# Fitting a Nanobody to a Sugar Transport Subunit

A binder that covers an exposed β-strand must displace water from backbone groups, hydrophobic side chains and nearby charges, each of which needs a different partner. This site on the lactose/cellobiose-specific IIB component of the phosphotransferase system (PTS) poses that problem, with a strand flanked by helices bearing acidic residues.

Target sequence: MAKTTIMLACAAGMSTSLLVTKMQAAADEKGLDTEIFAVPAPEVDDILSEKKVDVLLLGPQVRYLLDQFTEKLAQKNIPVGVIPMVDYGMMNGSKVLALAEELIGG

Starting nanobody: DVQLVESGGGLVQPGGSLRLSCAASGRTSSLWTIGWFRQAPGKEREFIGAILLRVGSTYYAVSEKGRFTISRDNSKNTLYLQMNSLRPEDTAVYYCAANVGPIIARSAAYYDYWGQGTLVTVSS

A model of the two together, with the target as the first chain:
């Protein structure tokens, strides 16, 4: 089974780093071979040119980019979703991981 | 209290190769991402590539694709930058940098720890 790669786009700051850390812990607990990391939203296109990604999750502060990225990434078959504000604020890594898995599987 | 030390710089002829090392010490278990940057005389610091330490995945600036390779020695907490087909314009001070989150960024502002740099001179 190929490694699954989940990328998060953030506006700024370190709060997304903690969420990703908790997502990784949840993936490890479930035995999933998953790579999870965040990038600044302005750098998303540059990073995608270097790495194949299975799903892009937008932080709630950059949800206005959803339509733009959904259209852009459709040509690469990469689903895009927005992290619910409640899961972001609670740092609920398990629920955010589940969102990523749903987008990839669905 | 993480320290990064680059080594391996020096004088090399055009077309040559050089392998730089980045040794991490201190609270290295807190590190998630290490990247390589360089700064040529009179220019701003430029991103070369990065590695996510947990899984070993690497990311490179498009301009350096194919010539430079990031690798690591898991047993020694050491990161390498293999540079091939070097050109005079690759002359720069090369830095490794790290952050404590799983963030990959091309901007130097997102990296918390920096080495002192190692000079690479590519000249006939």
């Amino acid at each position: 089974m190929a490694k699954t790669t989940i990328m998060l786009a953030c506006a700024a700051g370190m709060s997304t780093s903690l969420l990703v850390t908790k997502m990784q812990a949840a993936a490890d607990e479930k035995g999933l071979d998953t790579e999870i990391f965040a990038v600044p939203a302005p750098e998303v296109d540059d990073i995608l040119s270097e790495k194949k990604v299975d799903v892009l999750l937008l932080g709630p502060q950059v949800r206005y980019l959803l339509d733009q990225f959904t259209e852009k990434l459709a040509q690469k078959n990469i689903p895009v979703g927005v992290i619910p504000m409640v899961d972001y604020g609670m740092m609920n890594g398990s629920k955010v991981l589940a969102l990523a898995e749903e987008l990839i599987g669905g | 209290d993480v320290q990064l030390v680059e080594s391996g710089g020096g004088l090399v002829q055009p077309g040559g190769s050089l392998r730089l090392s980045c040794a991490a010490s201190g609270r290295t278990s807190s590190l998630w991402t290490i990247g390589w940057f360089r700064q040529a005389p009179g220019k701003e610091r430029e991103f070369i590539g990065a590695i996510l330490l947990r899984v070993g995945s690497t990311y490179y600036a498009v301009s350096e694709k194919g010539r430079f390779t990031i690798s690591r020695d898991n047993s020694k907490n050491t990161l390498y930058l293999q540079m091939n087909s070097l050109r005079p314009e690759d002359t720069a001070v090369y830095y490794c940098a790290a952050n404590v989150g799983p963030i990959i960024a091309r901007s130097a502002a997102y990296y918390d720890y920096w080495g002192q740099g190692t000079l690479v001179t590519v000249s006939s």

All structures here are predicted, and effects on binding are computed from them rather than measured. Numbering is sequential along each chain, not by an antibody scheme. Each variant is made from, and compared with, the running best, initially the starting nanobody.

## Charges facing the helices

R54D, in the binder's CDR2 loop, is predicted to weaken binding. Arg54 rests against the target's Gln24 and forms a salt bridge with its Asp28. With aspartate, the model finds no reliable docking arrangement, plausibly because the new carboxylate repels Asp28.

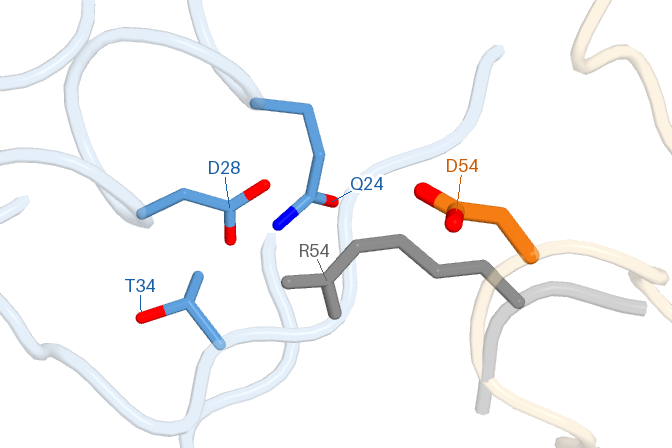
R54D beside target Gln24 and Asp28, with the old side chain gray, the new one orange and target residues blue. Dashes in these pictures mark polar contacts in a single prediction; the description keeps to bonds found in a majority of the models.

R106K, in CDR3, is predicted to be neutral. Arg106 makes a backbone hydrogen bond to target Glu43 and lies against both Glu43 and Asp46. Lysine keeps the Glu43 contacts and forms a salt bridge with Asp46, which may barely repay the cost of shedding water. Arginine stays.

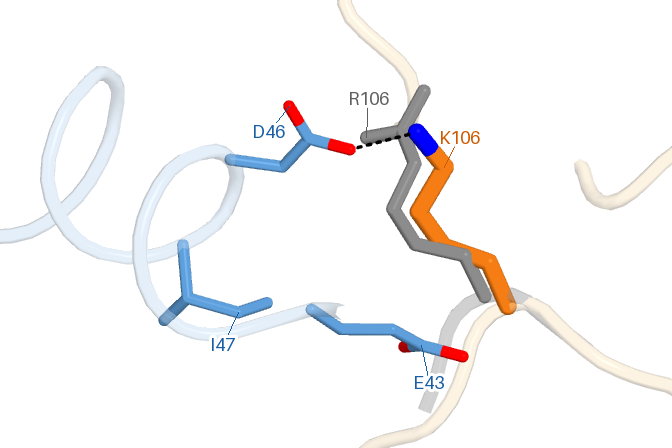
R106K with target Glu43, Asp46 and Ile47.

## CDR3 along the strand

By the model, the CDR3 variant I104P is less likely to bind. Ile104 covers target Phe37 and forms a backbone-to-backbone hydrogen bond with target Ala38. Proline yields no dependable complex. It lacks an amide hydrogen and restricts the backbone, either of which could disrupt that pairing.

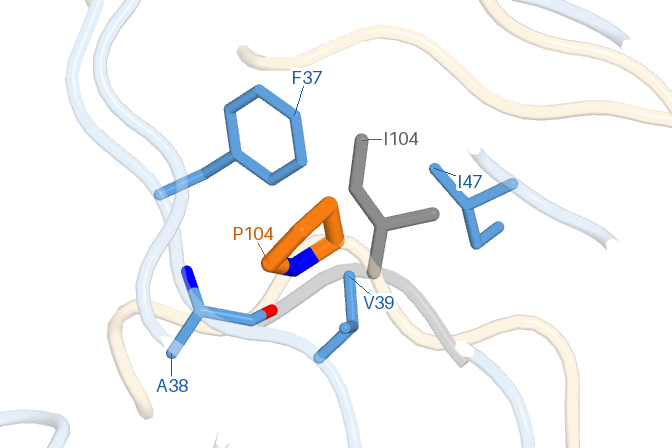
I104P laid onto the earlier design's pose, near target Phe37 and Ala38.

I104Y, at the same position, ranks worse. Tyrosine can still donate a backbone hydrogen bond, yet the binder's placement becomes uncertain. Its large ring probably does not fit the space beside target Phe37.

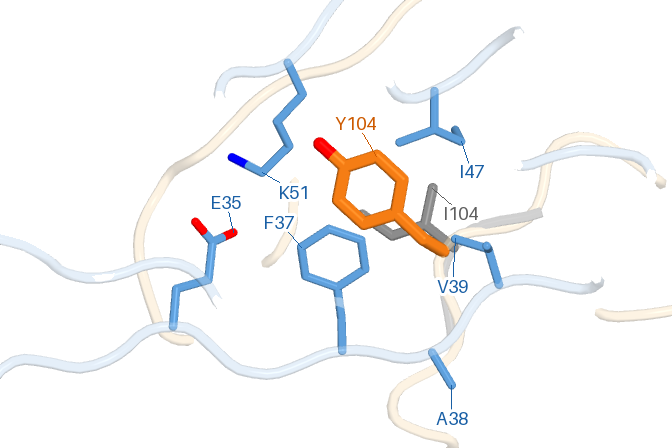
I104Y among target Phe37, Ala38, Ile47 and Lys51.

Farther along CDR3, Y110W is predicted to be beneficial. Tyr110 touches target Pro40, whereas tryptophan also reaches the target's Cys10, Ala12 and Gly13. The broader indole likely buries more of this patch of small residues. This variant becomes the running best.

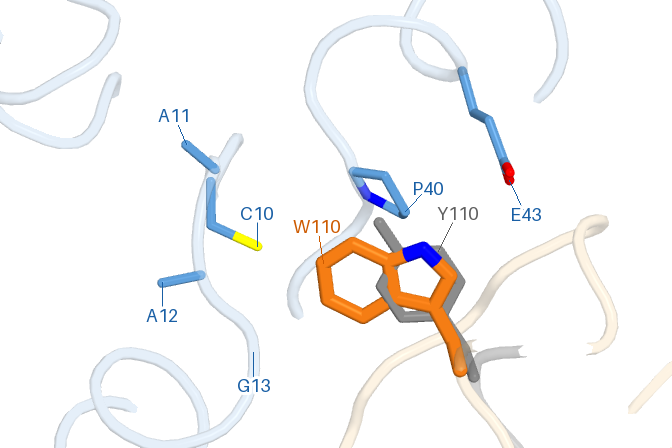
Y110W with target Cys10, Ala12, Gly13 and Pro40.

## Around the ends of the strand

V55S, in CDR2, is predicted to strengthen binding greatly. Valine merely leans on target Glu35, while serine also hydrogen-bonds to it, and a hydroxyl plausibly suits the carboxylate better than methyl groups do. Elsewhere, binder Ser57 gains a hydrogen bond to target Lys51, and binder Pro102 and Ile104 meet target Phe37 and Lys51, respectively. The change joins Y110W in the running best.

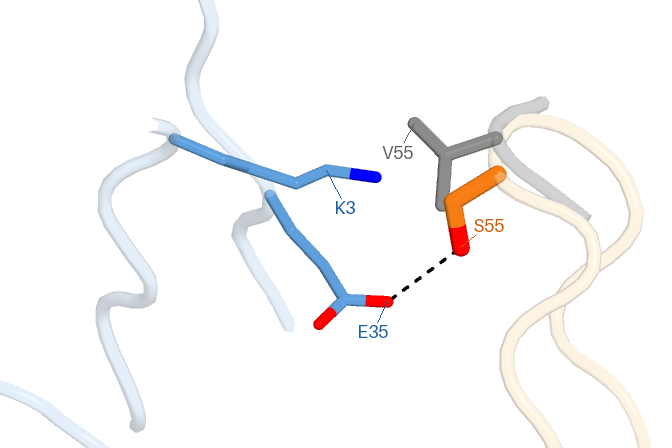
V55S beside target Lys3 and Glu35.

The CDR3 change I103K ranks far worse. Ile103 sits against target Gly13 and Ala38, and with lysine the model cannot place the binder reliably. The likely cost is burying a charge on a surface that offers no countercharge.

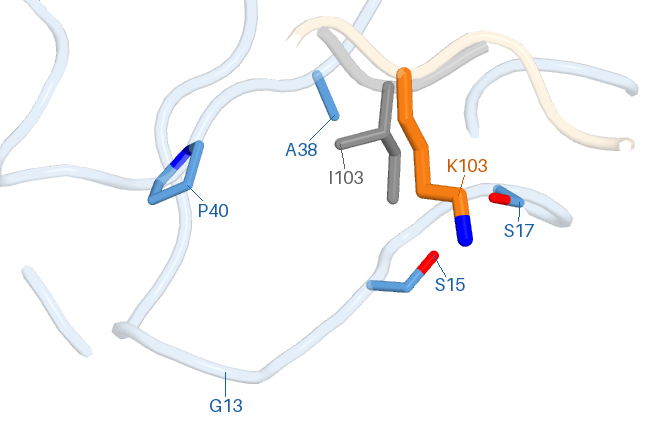
I103K near target Gly13, Ser17 and Ala38.

S107Y, also in CDR3, is predicted to be highly damaging. Serine's backbone hydrogen bond to target Glu43 gives way to simple contact, and binder Ile104 parts from target Lys51. The bulky ring may displace the loop, and a new salt bridge from binder Arg106 to target Asp46 does not compensate.

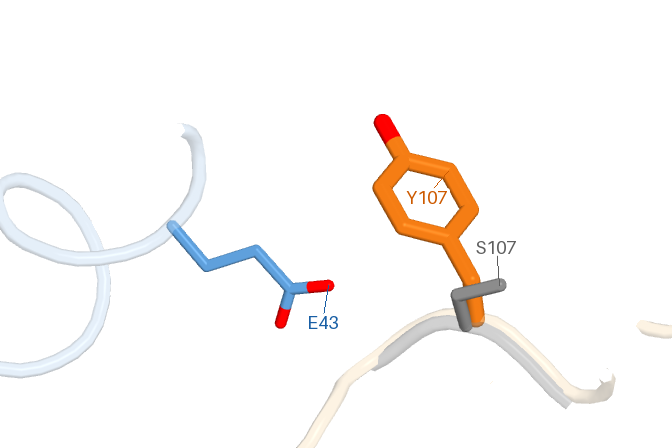
S107Y beside target Glu43.

With Y59E in CDR2, the nanobody is much less likely to bind, by the model. Tyr59 lies across target Ile47 and Glu50, whereas the glutamate variant has no convincing docked structure. Losing the ring and bringing negative charge to an acidic helix may both contribute.

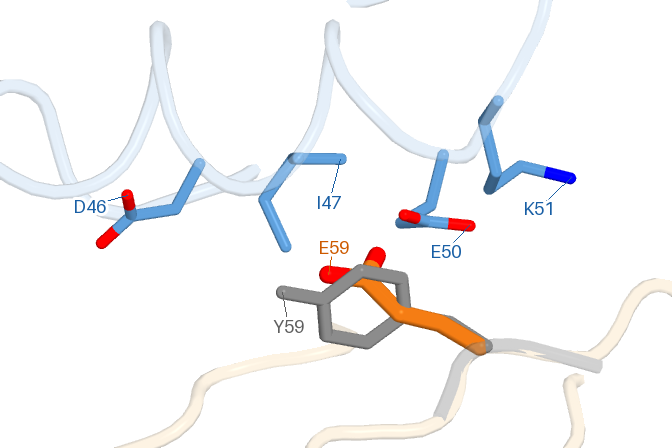
Y59E laid onto the earlier design's pose, near target Asp46, Ile47, Glu50 and Lys51.

S55L, in CDR2, is predicted to be deleterious. Leucine still touches target Glu35 but loses serine's hydrogen bond. The contacts of binder Pro102 with target Phe37 and binder Ile104 with target Lys51 disappear too. As with valine, a hydrocarbon side chain appears to suit this spot less well than a small hydrogen-bond donor.

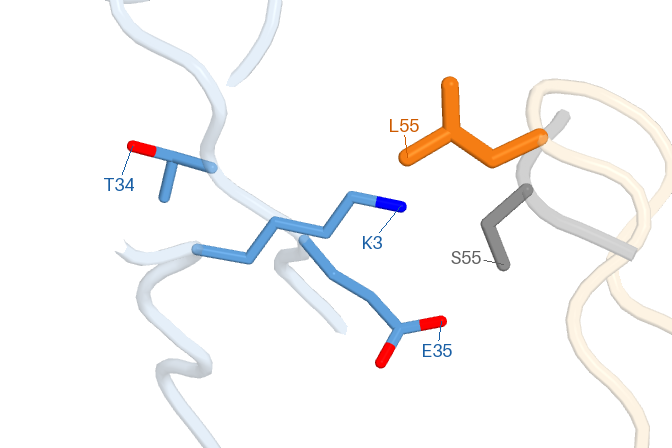
S55L with target Lys3, Thr34 and Glu35.

In CDR3, I103L ranks worse. Leucine keeps the contact with target Ala38 but trades the target's Gly13 for Val39. Since the two side chains are isomers, shape seems to matter here as well as hydrophobicity.

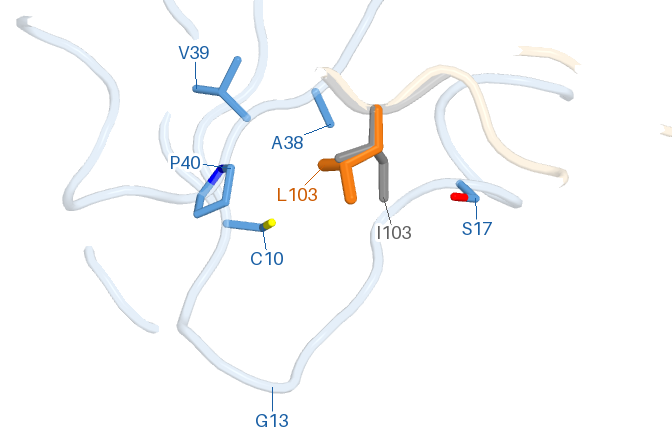
I103L among target Gly13, Ala38 and Val39.

## The polar rim

R54N, in CDR2, is predicted to be tolerated, ranking about level with the running best. Asparagine gives up the salt bridge to target Asp28 and only grazes the target's Gln24 and Ile36. Binder Leu31 replaces Trp32 against target Thr21, while target Asp46 gains a contact with binder Tyr59 and a salt bridge with binder Arg106. The Asp28 bridge thus looks dispensable, suggesting that aspartate's penalty comes from its charge. Arg54 is retained.

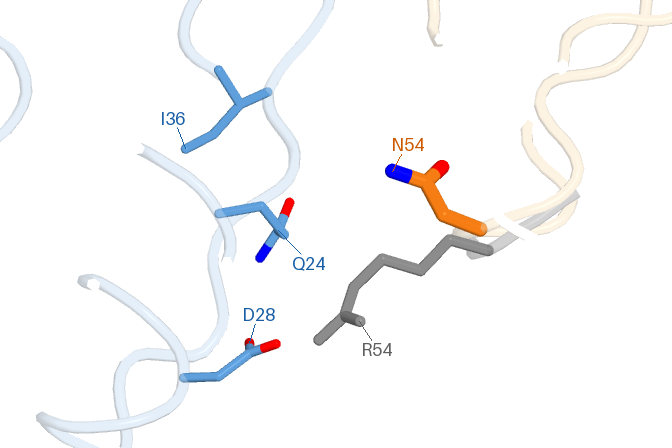
R54N with target Gln24, Asp28 and Ile36.

Reversing a CDR3 charge with R106E is predicted to weaken binding. The backbone hydrogen bond to target Glu43 survives, but the new carboxylate sits close to that residue and to target Asp46. Repulsion would explain why lysine can stand in for arginine here while glutamate cannot.

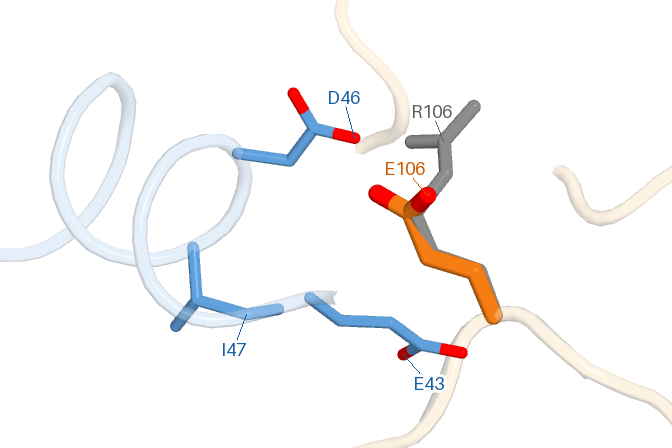
R106E near target Glu43 and Asp46.

The CDR2 variant S57T ranks far worse. Ser57 hydrogen-bonds to target Glu35 and Lys51, whereas threonine only rests on Lys51. The binder's framework residue Val62 also leaves target Glu50, although binder Arg106 gains a salt bridge to target Asp46. The added methyl group may turn the hydroxyl away from its partners.

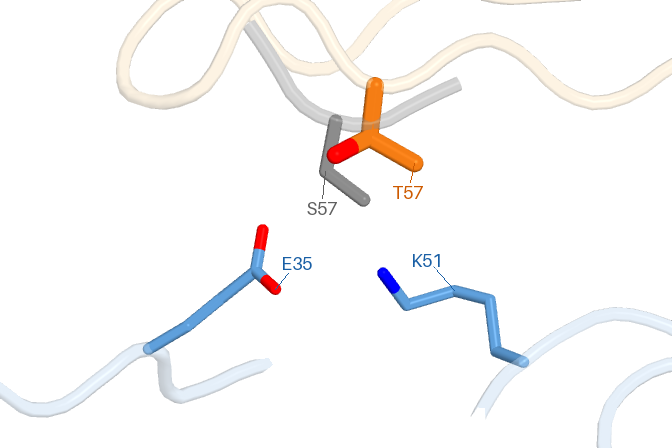
S57T beside target Glu35 and Lys51.

## The strand's nonpolar surface

I104L, in CDR3, is predicted to be advantageous. Leucine preserves the contact with target Phe37 and the backbone pairing with Ala38, while exchanging target Lys51 for Ile47. This more hydrophobic neighbor may suit it, and it avoids tyrosine's bulk and proline's constraint. The contacts explain the gain only partly, since binder Trp32 and Ile103 leave target Thr21 and Gly13, respectively, and binder Lys65 loses a salt bridge to target Glu50. The change is carried forward.

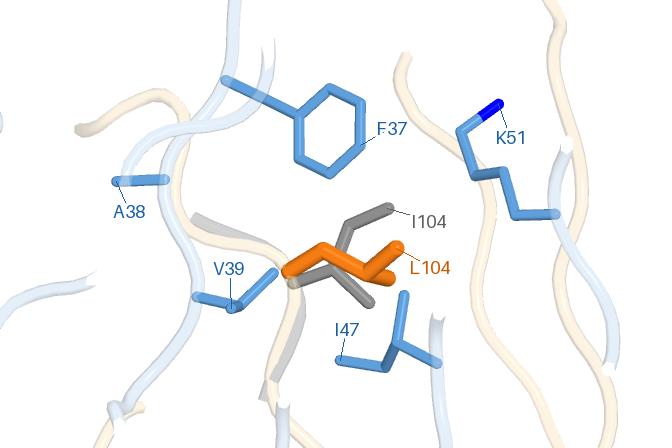
I104L among target Phe37, Ala38, Ile47 and Lys51.

At the next position, A105H is predicted to be strongly deleterious. Alanine lies against target Pro40, and histidine leaves the model without a trustworthy complex. A space that fits a methyl group probably cannot hold an imidazole ring, so alanine stays.

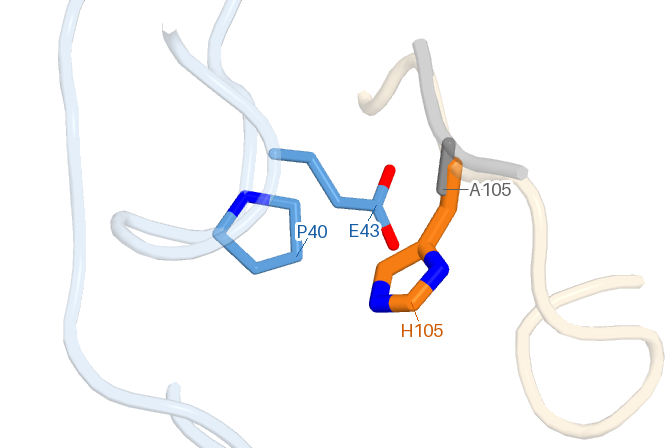
A105H near target Pro40 and Glu43.

## The whole interface

The best design overall combines V55S, I104L and Y110W. It ranks far better than the starting nanobody, and its interface is predicted with confidence.

Final sequence: DVQLVESGGGLVQPGGSLRLSCAASGRTSSLWTIGWFRQAPGKEREFIGAILLRSGSTYYAVSEKGRFTISRDNSKNTLYLQMNSLRPEDTAVYYCAANVGPILARSAAWYDYWGQGTLVTVSS

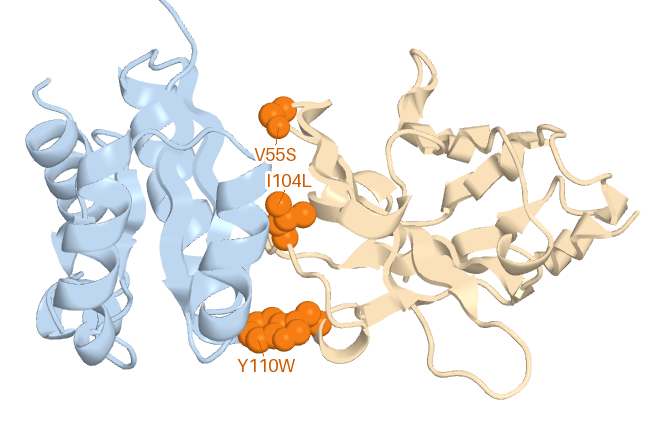
The final complex, with the target pale blue, the binder pale orange and the side chains changed by V55S, I104L and Y110W as orange spheres.

The predictions favor a CDR3 whose backbone hydrogen-bonds to target Ala38 through positions 102 and 104, and to target Glu43 through 106 and 107. Its preferred side chains are isoleucine at 103, leucine at 104 against target Phe37 and Ile47, small residues at 105 and 107, and tryptophan at 110 over the patch beside target Pro40. In CDR2, they favor serines at 55 and 57, facing target Glu35 and Lys51, and tyrosine at 59 against the helix carrying target Ile47.

Binder positions 54 and 106 allow some variation, but the predictions argue against negative charge there or at 59. They also disfavor lysine or leucine at 103, proline or tyrosine at 104, aliphatic side chains at 55, β-branching at 57, and bulky rings at 105 or 107.